Fitting a nanobody to a helical face of an Acetobacteraceae toxin

A helical surface that mixes charged side chains with greasy ones poses an awkward chemical problem. A binder must cover the nonpolar parts without stranding charges that water solvates perfectly well. Here the target is a toxin from Acetobacteraceae, and the binder is a 112-residue nanobody.

Target sequence: MKQLVFSPAAKNDLLNIWDYGADNFGEDAADRYHDEIMDIMERVAAGVYQGRDASHIRAGYLKYNLRREVAFYRESDDRIEVIRILGGAMDHARHL

Starting nanobody: EVQLVESGGGLVQAGGSLRLSCVASGIDIVFNRMAWYRQPPGNERDWVATIKFNKLRYADSVKGRFTVSRDNAKNTLYLQMNSLEPEDTATYYCWDRDHPIWGQGTLVTVSS

This is the structural model for those sequences.
């Protein structure tokens, strides 16, 4: 069973995602989306969901598409480490 | 697993200041939705302040006097209380929405 861990940059990405949602759609909607993101990433850590290979962007990385973002992560023996959660239209290679 | 430990309470004269701490373990407070509550003697717990990600909210009774902050390196939530009044006398608790547990609380007594 793998532990879900967020990098400092990914934590900041989550803060910014929530802030955007709260400002544009209200705090209840932002809370629901945050809960959805966390549920998805927990399912990835449990092996219920599988990400796609993202090695063409950064060697050894995996990715999972969220509603409006892409989560980039690494997988090791005991953990799923979320490195960034970036907007879908961003140049991901530049921001990783 | 998840633990919240409040400290920093004590006896202070009206007009004084205190800073309360809430040290968290088993969770990462950076993206948690947390709050401060207080329970005056013989009364129910009252909401004081909420921190959700980058947004802070305060009860009208404490606006301008109380400030919430956090120290990510110490996994600690703070409540800075200034211009204290006798009505602020209470046991203060931190609270985490995602793991709805209470700490033991820390007593603040404001003397006139």
């Amino acid at each position: 069973m793998k532990q879900l861990v967020f990098s400092p940059a990914a934590k900041n990405d989550l803060l910014n995602i929530w802030d955007y949602g709260a400002d544009n759609f209200g705090e209840d909607a932002a809370d629901r989306y945050h809960d959805e993101i966390m549920d998805i990433m927990e399912r990835v850590a449990a092996g219920v969901y599988q990400g796609r290979d993202a090695s063409h962007i950064r060697a050894g990385y995996l990715k999972y598409n969220l509603r409006r973002e892409v989560a980039f992560y690494r997988e090791s023996d005991d953990r799923i480490e979320v490195i960034r959660i970036l907007g879908g239209a961003m140049d991901h290679a530049r921001h990783l | 697993e998840v633990q919240l430990v409040e400290s920093g309470g004590g006896l202070v004269q009206a007009g004084g200041s205190l800073r309360l701490s809430c040290v968290a373990s088993g969770i990462d407070i950076v993206f948690n939705r947390m709050a401060w509550y207080r329970q005056p003697p013989g009364n129910e717990r009252d909401w004081v302040a909420t921190i959700k990600f980058n947004k802070l909210r305060y009860a009208d009774s404490v606006k301008g006097r109380f400030t919430v902050s956090r120290d990510n390196a110490k996994n600690t939530l703070y409540l800075q209380m200034n211009s204290l009044e006798p009505e602020d006398t209470a046991t203060y608790y931190c609270w985490d929405r995602d793991h709805p547990i209470w700490g033991q609380g820390t007593l603040v007594t404001v003397s006139s």

All structures and binding changes here come from a model that assesses predicted interfaces, and none is measured. Numbering runs sequentially along each chain, with no antibody scheme. Substitutions are always in the nanobody, and each mutant is compared with the working design, the best so far. That is initially the starting sequence, which the model cannot place reliably on the toxin.

1. Problem: What does N54→R + K55→R do in CDR2? Solution: Predicted affinity rises, and this becomes the working design. A credible complex appears, with R54 bridging to toxin D19, hydrogen-bonding to N12 and leaning on L15. R55 lies against toxin W18 and pairs with D23 and E27. Arginine's long reach and flat, charged tip plausibly suit acids clustered around an aromatic ring.

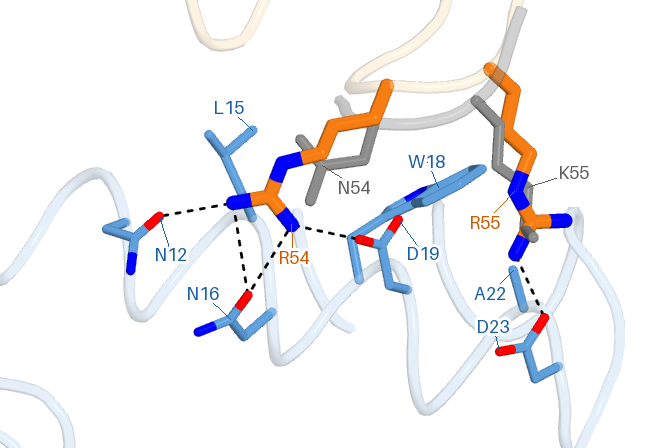
N54→R and K55→R near toxin L15, W18, D19 and D23, with old side chains gray, new ones orange and the target blue. In every panel, a dashed line is a polar contact in that particular model; the discussion ignores those that don't recur across predictions.

2. Problem: How does R54→V + R55→Y fare at the same positions? Solution: It is expected to hurt badly, and the binding geometry becomes uncertain. Neither replacement is charged, so the likely cost is the salt bridges to toxin D19, D23 and E27.

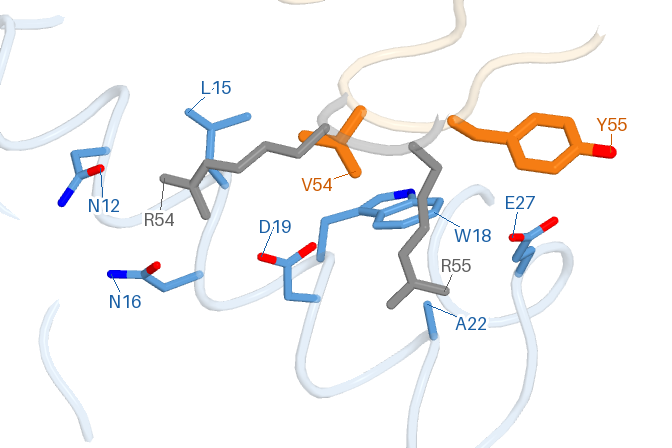
R54→V and R55→Y beside toxin L15, W18, D19 and E27.

3. Problem: What about R33→Q + F53→H, spanning CDR1 and CDR2? Solution: This mutant underperforms in silico and has no dependable placement. In the working design, R33 pairs with toxin D31 and D35, while F53 covers L15, W18 and H34. Either the missing charge or the more polar ring could be responsible.

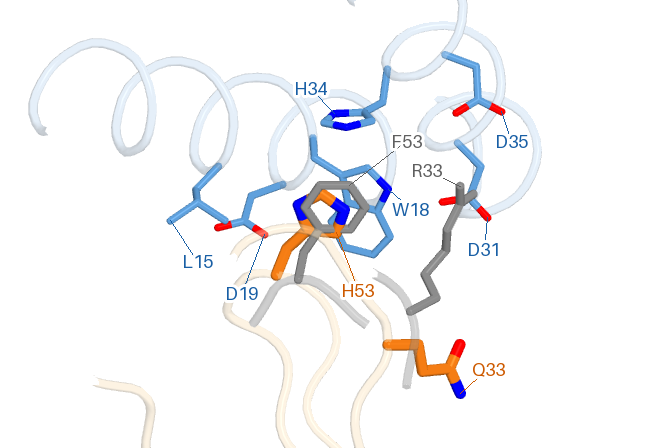
R33→Q and F53→H with toxin L15, W18, D31, H34 and D35.

4. Problem: What follows from F31→L + F53→L + R55→K? Solution: Predicted affinity falls, and the complex is no longer well defined. F31, in CDR1, normally touches toxin F6, K11 and H34. Two rings shrink and an arginine gives way to lysine, so keeping the broad chemical classes appears insufficient here.

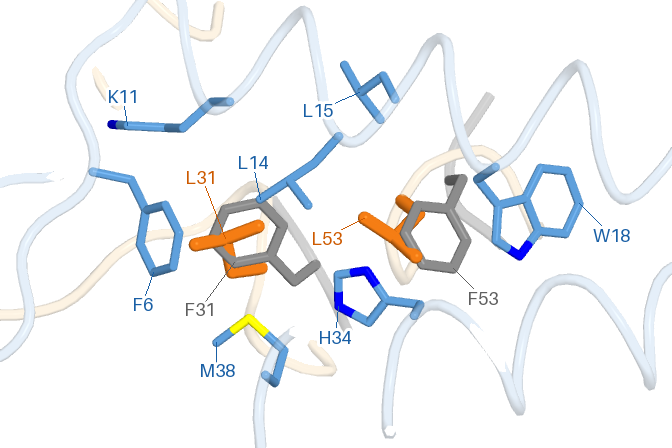
F31→L and F53→L among toxin F6, K11, L15, W18 and H34.

5. Problem: How does CDR2 respond to K52→V + R55→H? Solution: The pair is predicted to be very harmful, leaving no trustworthy arrangement. Like R55, K52 rests on toxin W18 while reaching acids, in its case E27 and D31. Shorter, largely uncharged replacements probably cannot do both jobs.

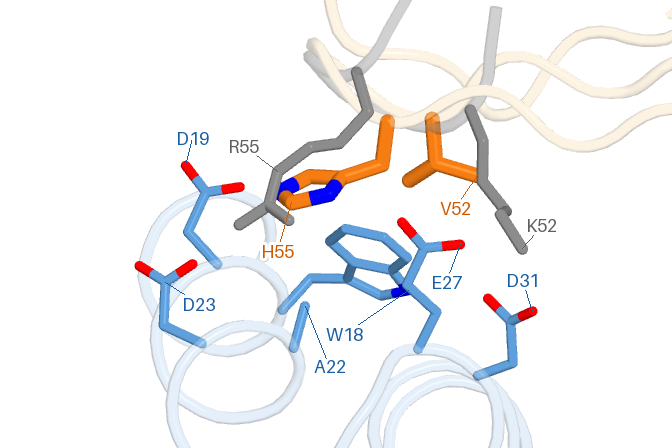
K52→V and R55→H around toxin W18, D23, E27 and D31.

6. Problem: What happens with D28→E + F53→M, in CDR1 and CDR2? Solution: It outperforms by a wide margin in silico and becomes the working design. E28 keeps the salt bridge to toxin K11, and M53 keeps the contacts with L15, W18 and H34. Nearby, R33 trades toxin D35 for E27, which K52 releases. A longer acid and a flexible hydrophobe may fit better, though the contacts do little to explain so large a gain.

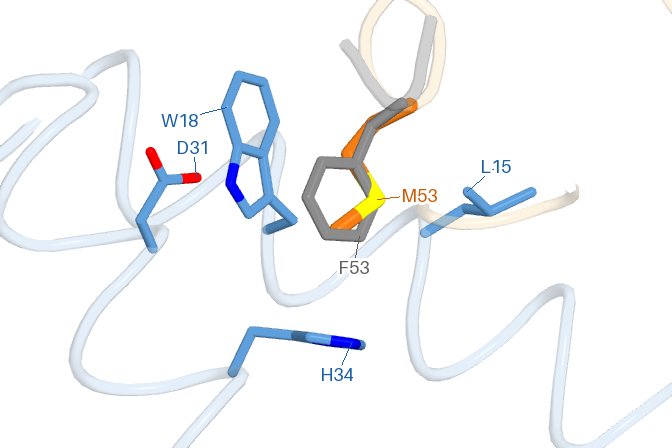
F53→M against toxin L15, W18, D31 and H34.

7. Problem: What is the effect of two tyrosines, V30→Y + K52→Y? Solution: Predicted affinity falls sharply. In CDR1, Y30 adds toxin K11 to valine's contact with L15. Y52 still meets W18, but its link to D31 becomes a hydrogen bond, and R33 loses toxin E27. The added bulk seems a poor exchange for two salt bridges.

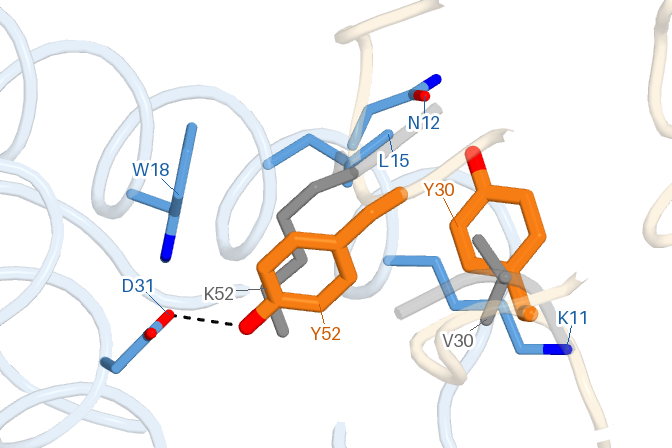
V30→Y and K52→Y near toxin K11, L15, W18 and D31.

8. Problem: Where does K52→H + M53→V lead? Solution: It is expected to hurt considerably. H52 hydrogen-bonds to toxin E27 and D31 in place of lysine's salt bridge. V53 retains W18 but loses L15 and H34, suggesting that valine is too short to span this patch.

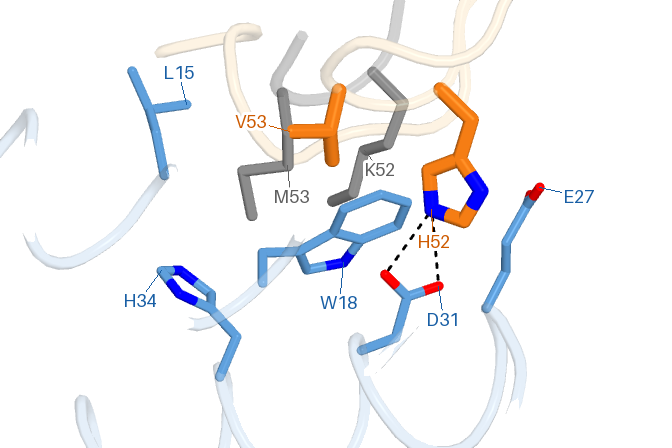
K52→H and M53→V with toxin L15, W18, E27, D31 and H34.

9. Problem: How does E28→D + F31→I + R55→I compare? Solution: It underperforms heavily in silico. D28 still pairs with toxin K11, while I31 loses L15 and picks up F6 and M38. I55 keeps W18 but gives up the D23 salt bridge and a hydrogen bond to the D19 backbone. R33 and K52 rearrange their acidic partners too, so no single cause stands out.

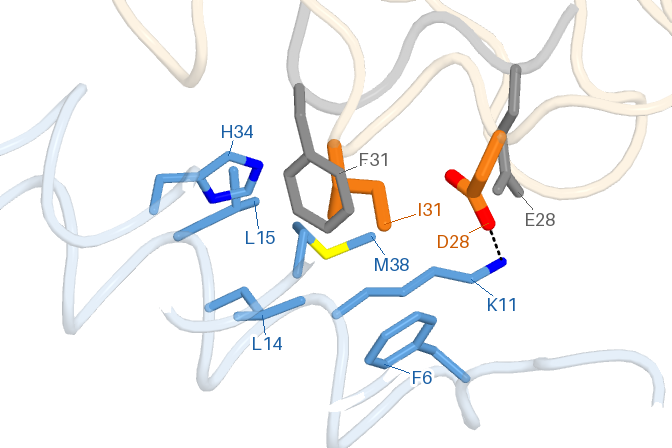
E28→D and F31→I near toxin F6, K11, L14, H34 and M38.

10. Problem: What comes of E28→Y + R33→K in CDR1? Solution: Predicted affinity falls a long way. Y28 lies against toxin V5 and K11 but cannot form the salt bridge. K33, despite its charge, holds neither of arginine's partners, E27 and D31. Both losses may contribute.

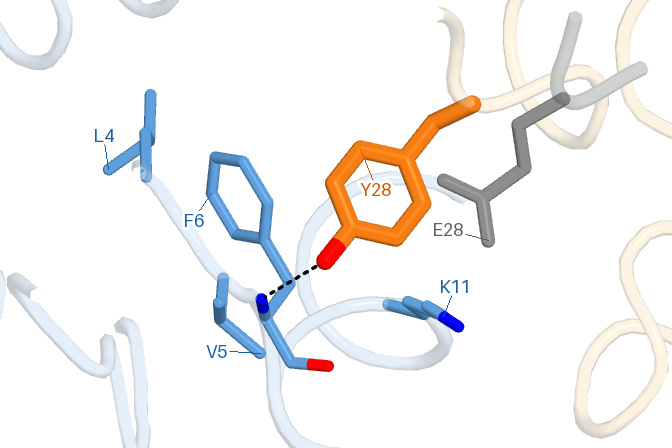
E28→Y beside toxin L4, V5, F6 and K11.

11. Problem: What does the model make of F31→R + R54→F + R55→K? Solution: The trio is predicted to be strongly harmful, with no convincing complex. It puts a charge where F31 nestles among toxin K11, L14, L15 and H34, and a nonpolar ring where R54 binds N12, N16 and D19. Both look like chemical mismatches, and the part played by K55 is unresolved.

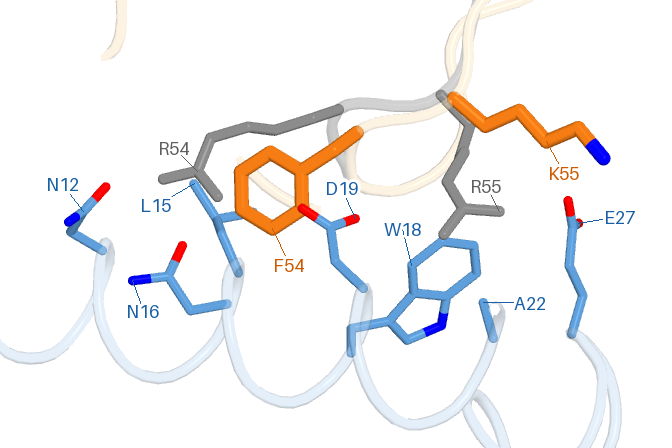
R54→F and R55→K laid onto the earlier design's pose, near toxin N12, W18, D19 and E27.

12. Problem: What happens when K52→T + R54→G shortens two CDR2 side chains? Solution: This is expected to hurt severely, and the model cannot settle on a placement. Threonine and glycine presumably lack the length and charge to engage toxin D31 and D19.

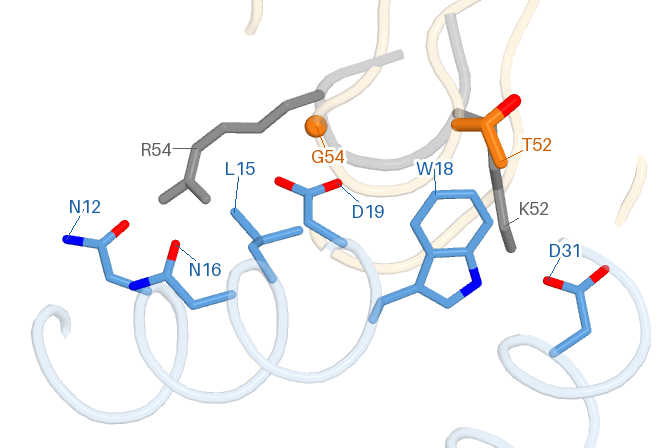
K52→T and R54→G with toxin L15, W18, D19 and D31.

13. Problem: What does R97→D + D98→N + P100→K do in CDR3? Solution: It is predicted to be helpful, and all three substitutions join the working design. None of these positions touches the toxin consistently, before or after, and R33 even loses its bridge to toxin D31. The contacts do not explain the gain, which might come indirectly from loop shape.

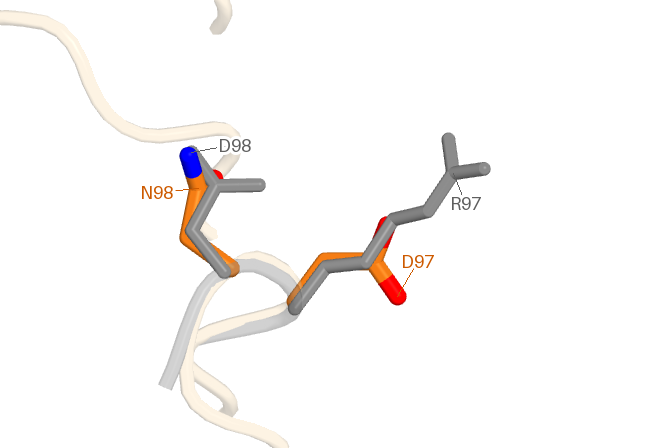
R97→D and D98→N, with no target residue close enough to be drawn.

14. Problem: How does K52→M + R54→E + R55→I fare? Solution: Predicted affinity falls steeply, and the nanobody's position becomes doubtful. Three positive charges leave CDR2, and a negative one arrives where R54 pairs with toxin D19. Lost attraction and new repulsion are both likely.

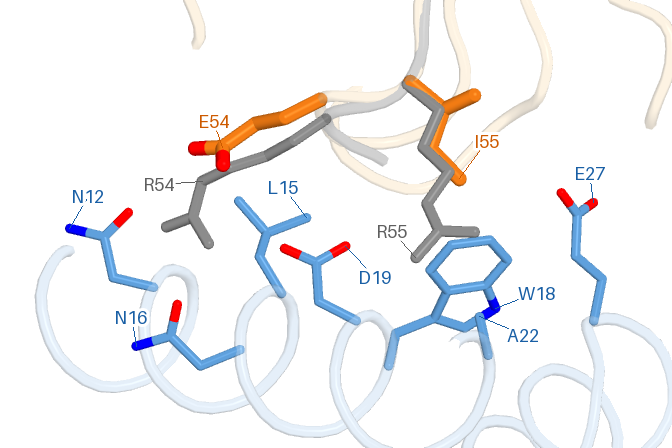
R54→E and R55→I laid onto the earlier design's pose, near toxin W18, D19 and E27.

15. Problem: What about K52→R + R54→K + R55→G at those same positions? Solution: The mutant underperforms markedly in silico, and the nanobody shifts on the toxin. R52 now pairs with toxin D35. K54 keeps D19 but loses the hydrogen bonds to N12 and N16. G55 offers only a backbone hydrogen bond to D31, leaving behind D23 and E27. The new contacts apparently cannot replace the old network.

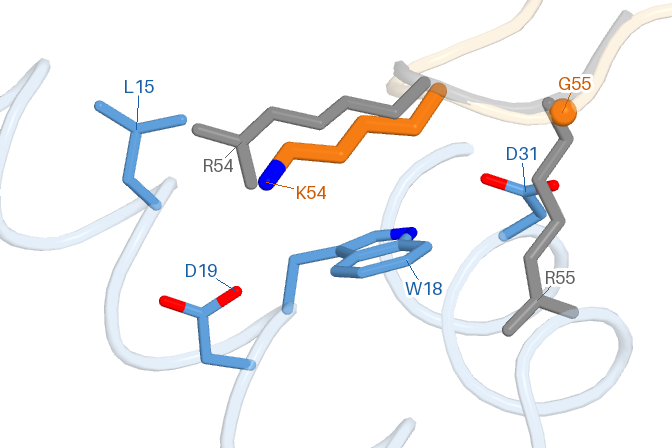
R54→K and R55→G, with the old binder laid onto the new pose, near toxin L15, W18, D19 and D31.

16. Problem: What results from E28→D + R54→P? Solution: It is expected to hurt. D28 preserves the bridge to toxin K11, but P54 merely rests against W18 and D19, without arginine's polar bonds. R55 takes over D19 and K52 regains E27, which may cushion the loss.

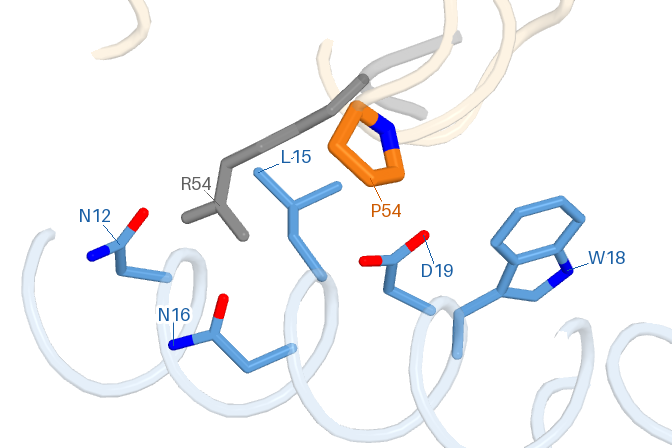
R54→P among toxin N12, L15, N16, W18 and D19.

17. Problem: How do two amides, K52→Q + R54→N, perform? Solution: Predicted affinity falls. Q52 still touches toxin W18 and D31, and N54 still meets L15 and D19, but both salt bridges become hydrogen bonds. The links to N12 and N16 also disappear. Neutral donors seem to be only partial stand-ins.

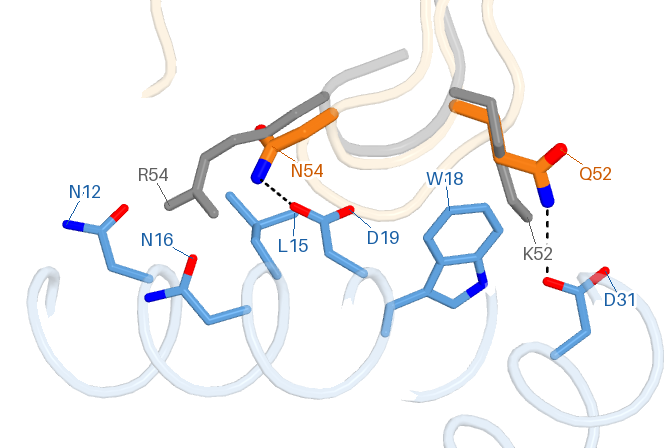
Q52 and N54, from K52→Q and R54→N, near toxin L15, W18, D19 and D31.

18. Problem: What does F31→Q + M53→I + R54→L bring? Solution: It is predicted to be highly harmful, and no clear binding mode emerges. Glutamine brings polarity to the patch around toxin L14 and L15, isoleucine is stiffer than methionine, and leucine cannot pair with D19. Any of these could matter.

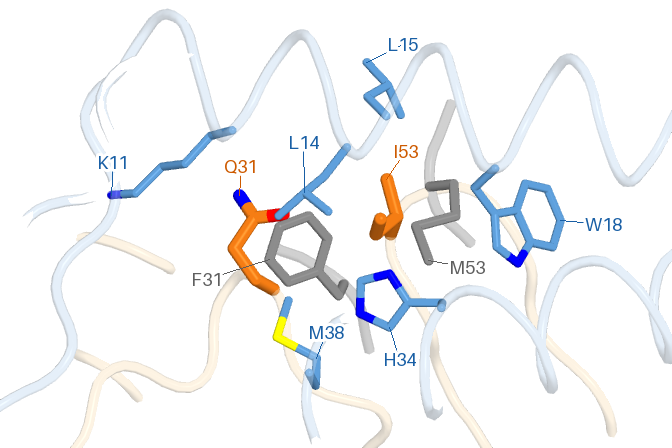
F31→Q and M53→I among toxin L14, L15, W18 and H34.

19. Problem: How does V30→Q + K52→P turn out? Solution: Predicted affinity falls dramatically, with no reliable complex to inspect. V30's nonpolar contact with toxin L15 is put at risk, while proline removes the charge facing D31 and may distort CDR2.

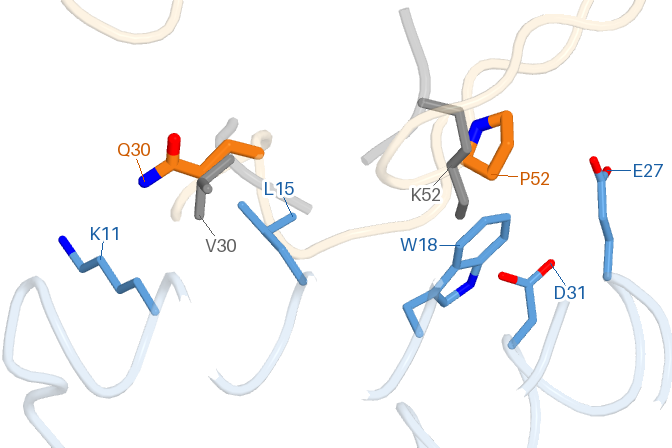
V30→Q and K52→P near toxin K11, L15, W18 and D31.

The best design overall is mutant 13, carrying D28→E + F53→M + N54→R + K55→R + R97→D + D98→N + P100→K. It far outperforms the starting nanobody in silico and has a confidently modelled interface.

Final sequence: EVQLVESGGGLVQAGGSLRLSCVASGIEIVFNRMAWYRQPPGNERDWVATIKMRRLRYADSVKGRFTVSRDNAKNTLYLQMNSLEPEDTATYYCWDDNHKIWGQGTLVTVSS

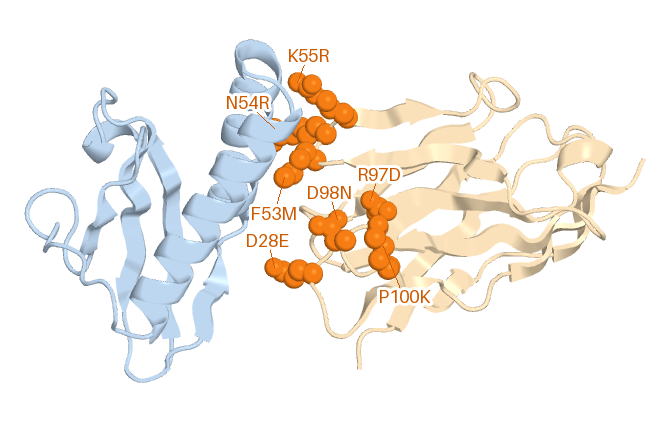
The final complex, with the target pale blue, the binder pale orange and side chains that differ from the start as orange spheres.

What does this toxin want from a binder? The predictions favor a hydrophobic center bordered by matched charges, supplied by CDR1 and CDR2. In the center, nanobody V30 meets toxin L15, aromatic F31 covers K11, L14, L15 and H34, and flexible M53 spans L15, W18 and H34. At one edge, acidic E28 pairs with toxin K11.

The toxin's acids favor long, positive side chains that also lie along L15 or W18. Nanobody K52 takes toxin D31, R54 takes D19 along with N12 and N16, and R55 takes D23 and E27.

The predictions argue against neutralizing or shortening those three residues, putting an acid opposite toxin D19, or placing polar or small side chains at nanobody positions 31 and 53. Because every mutant combines substitutions, these preferences are inferred from patterns, with no single change tested alone.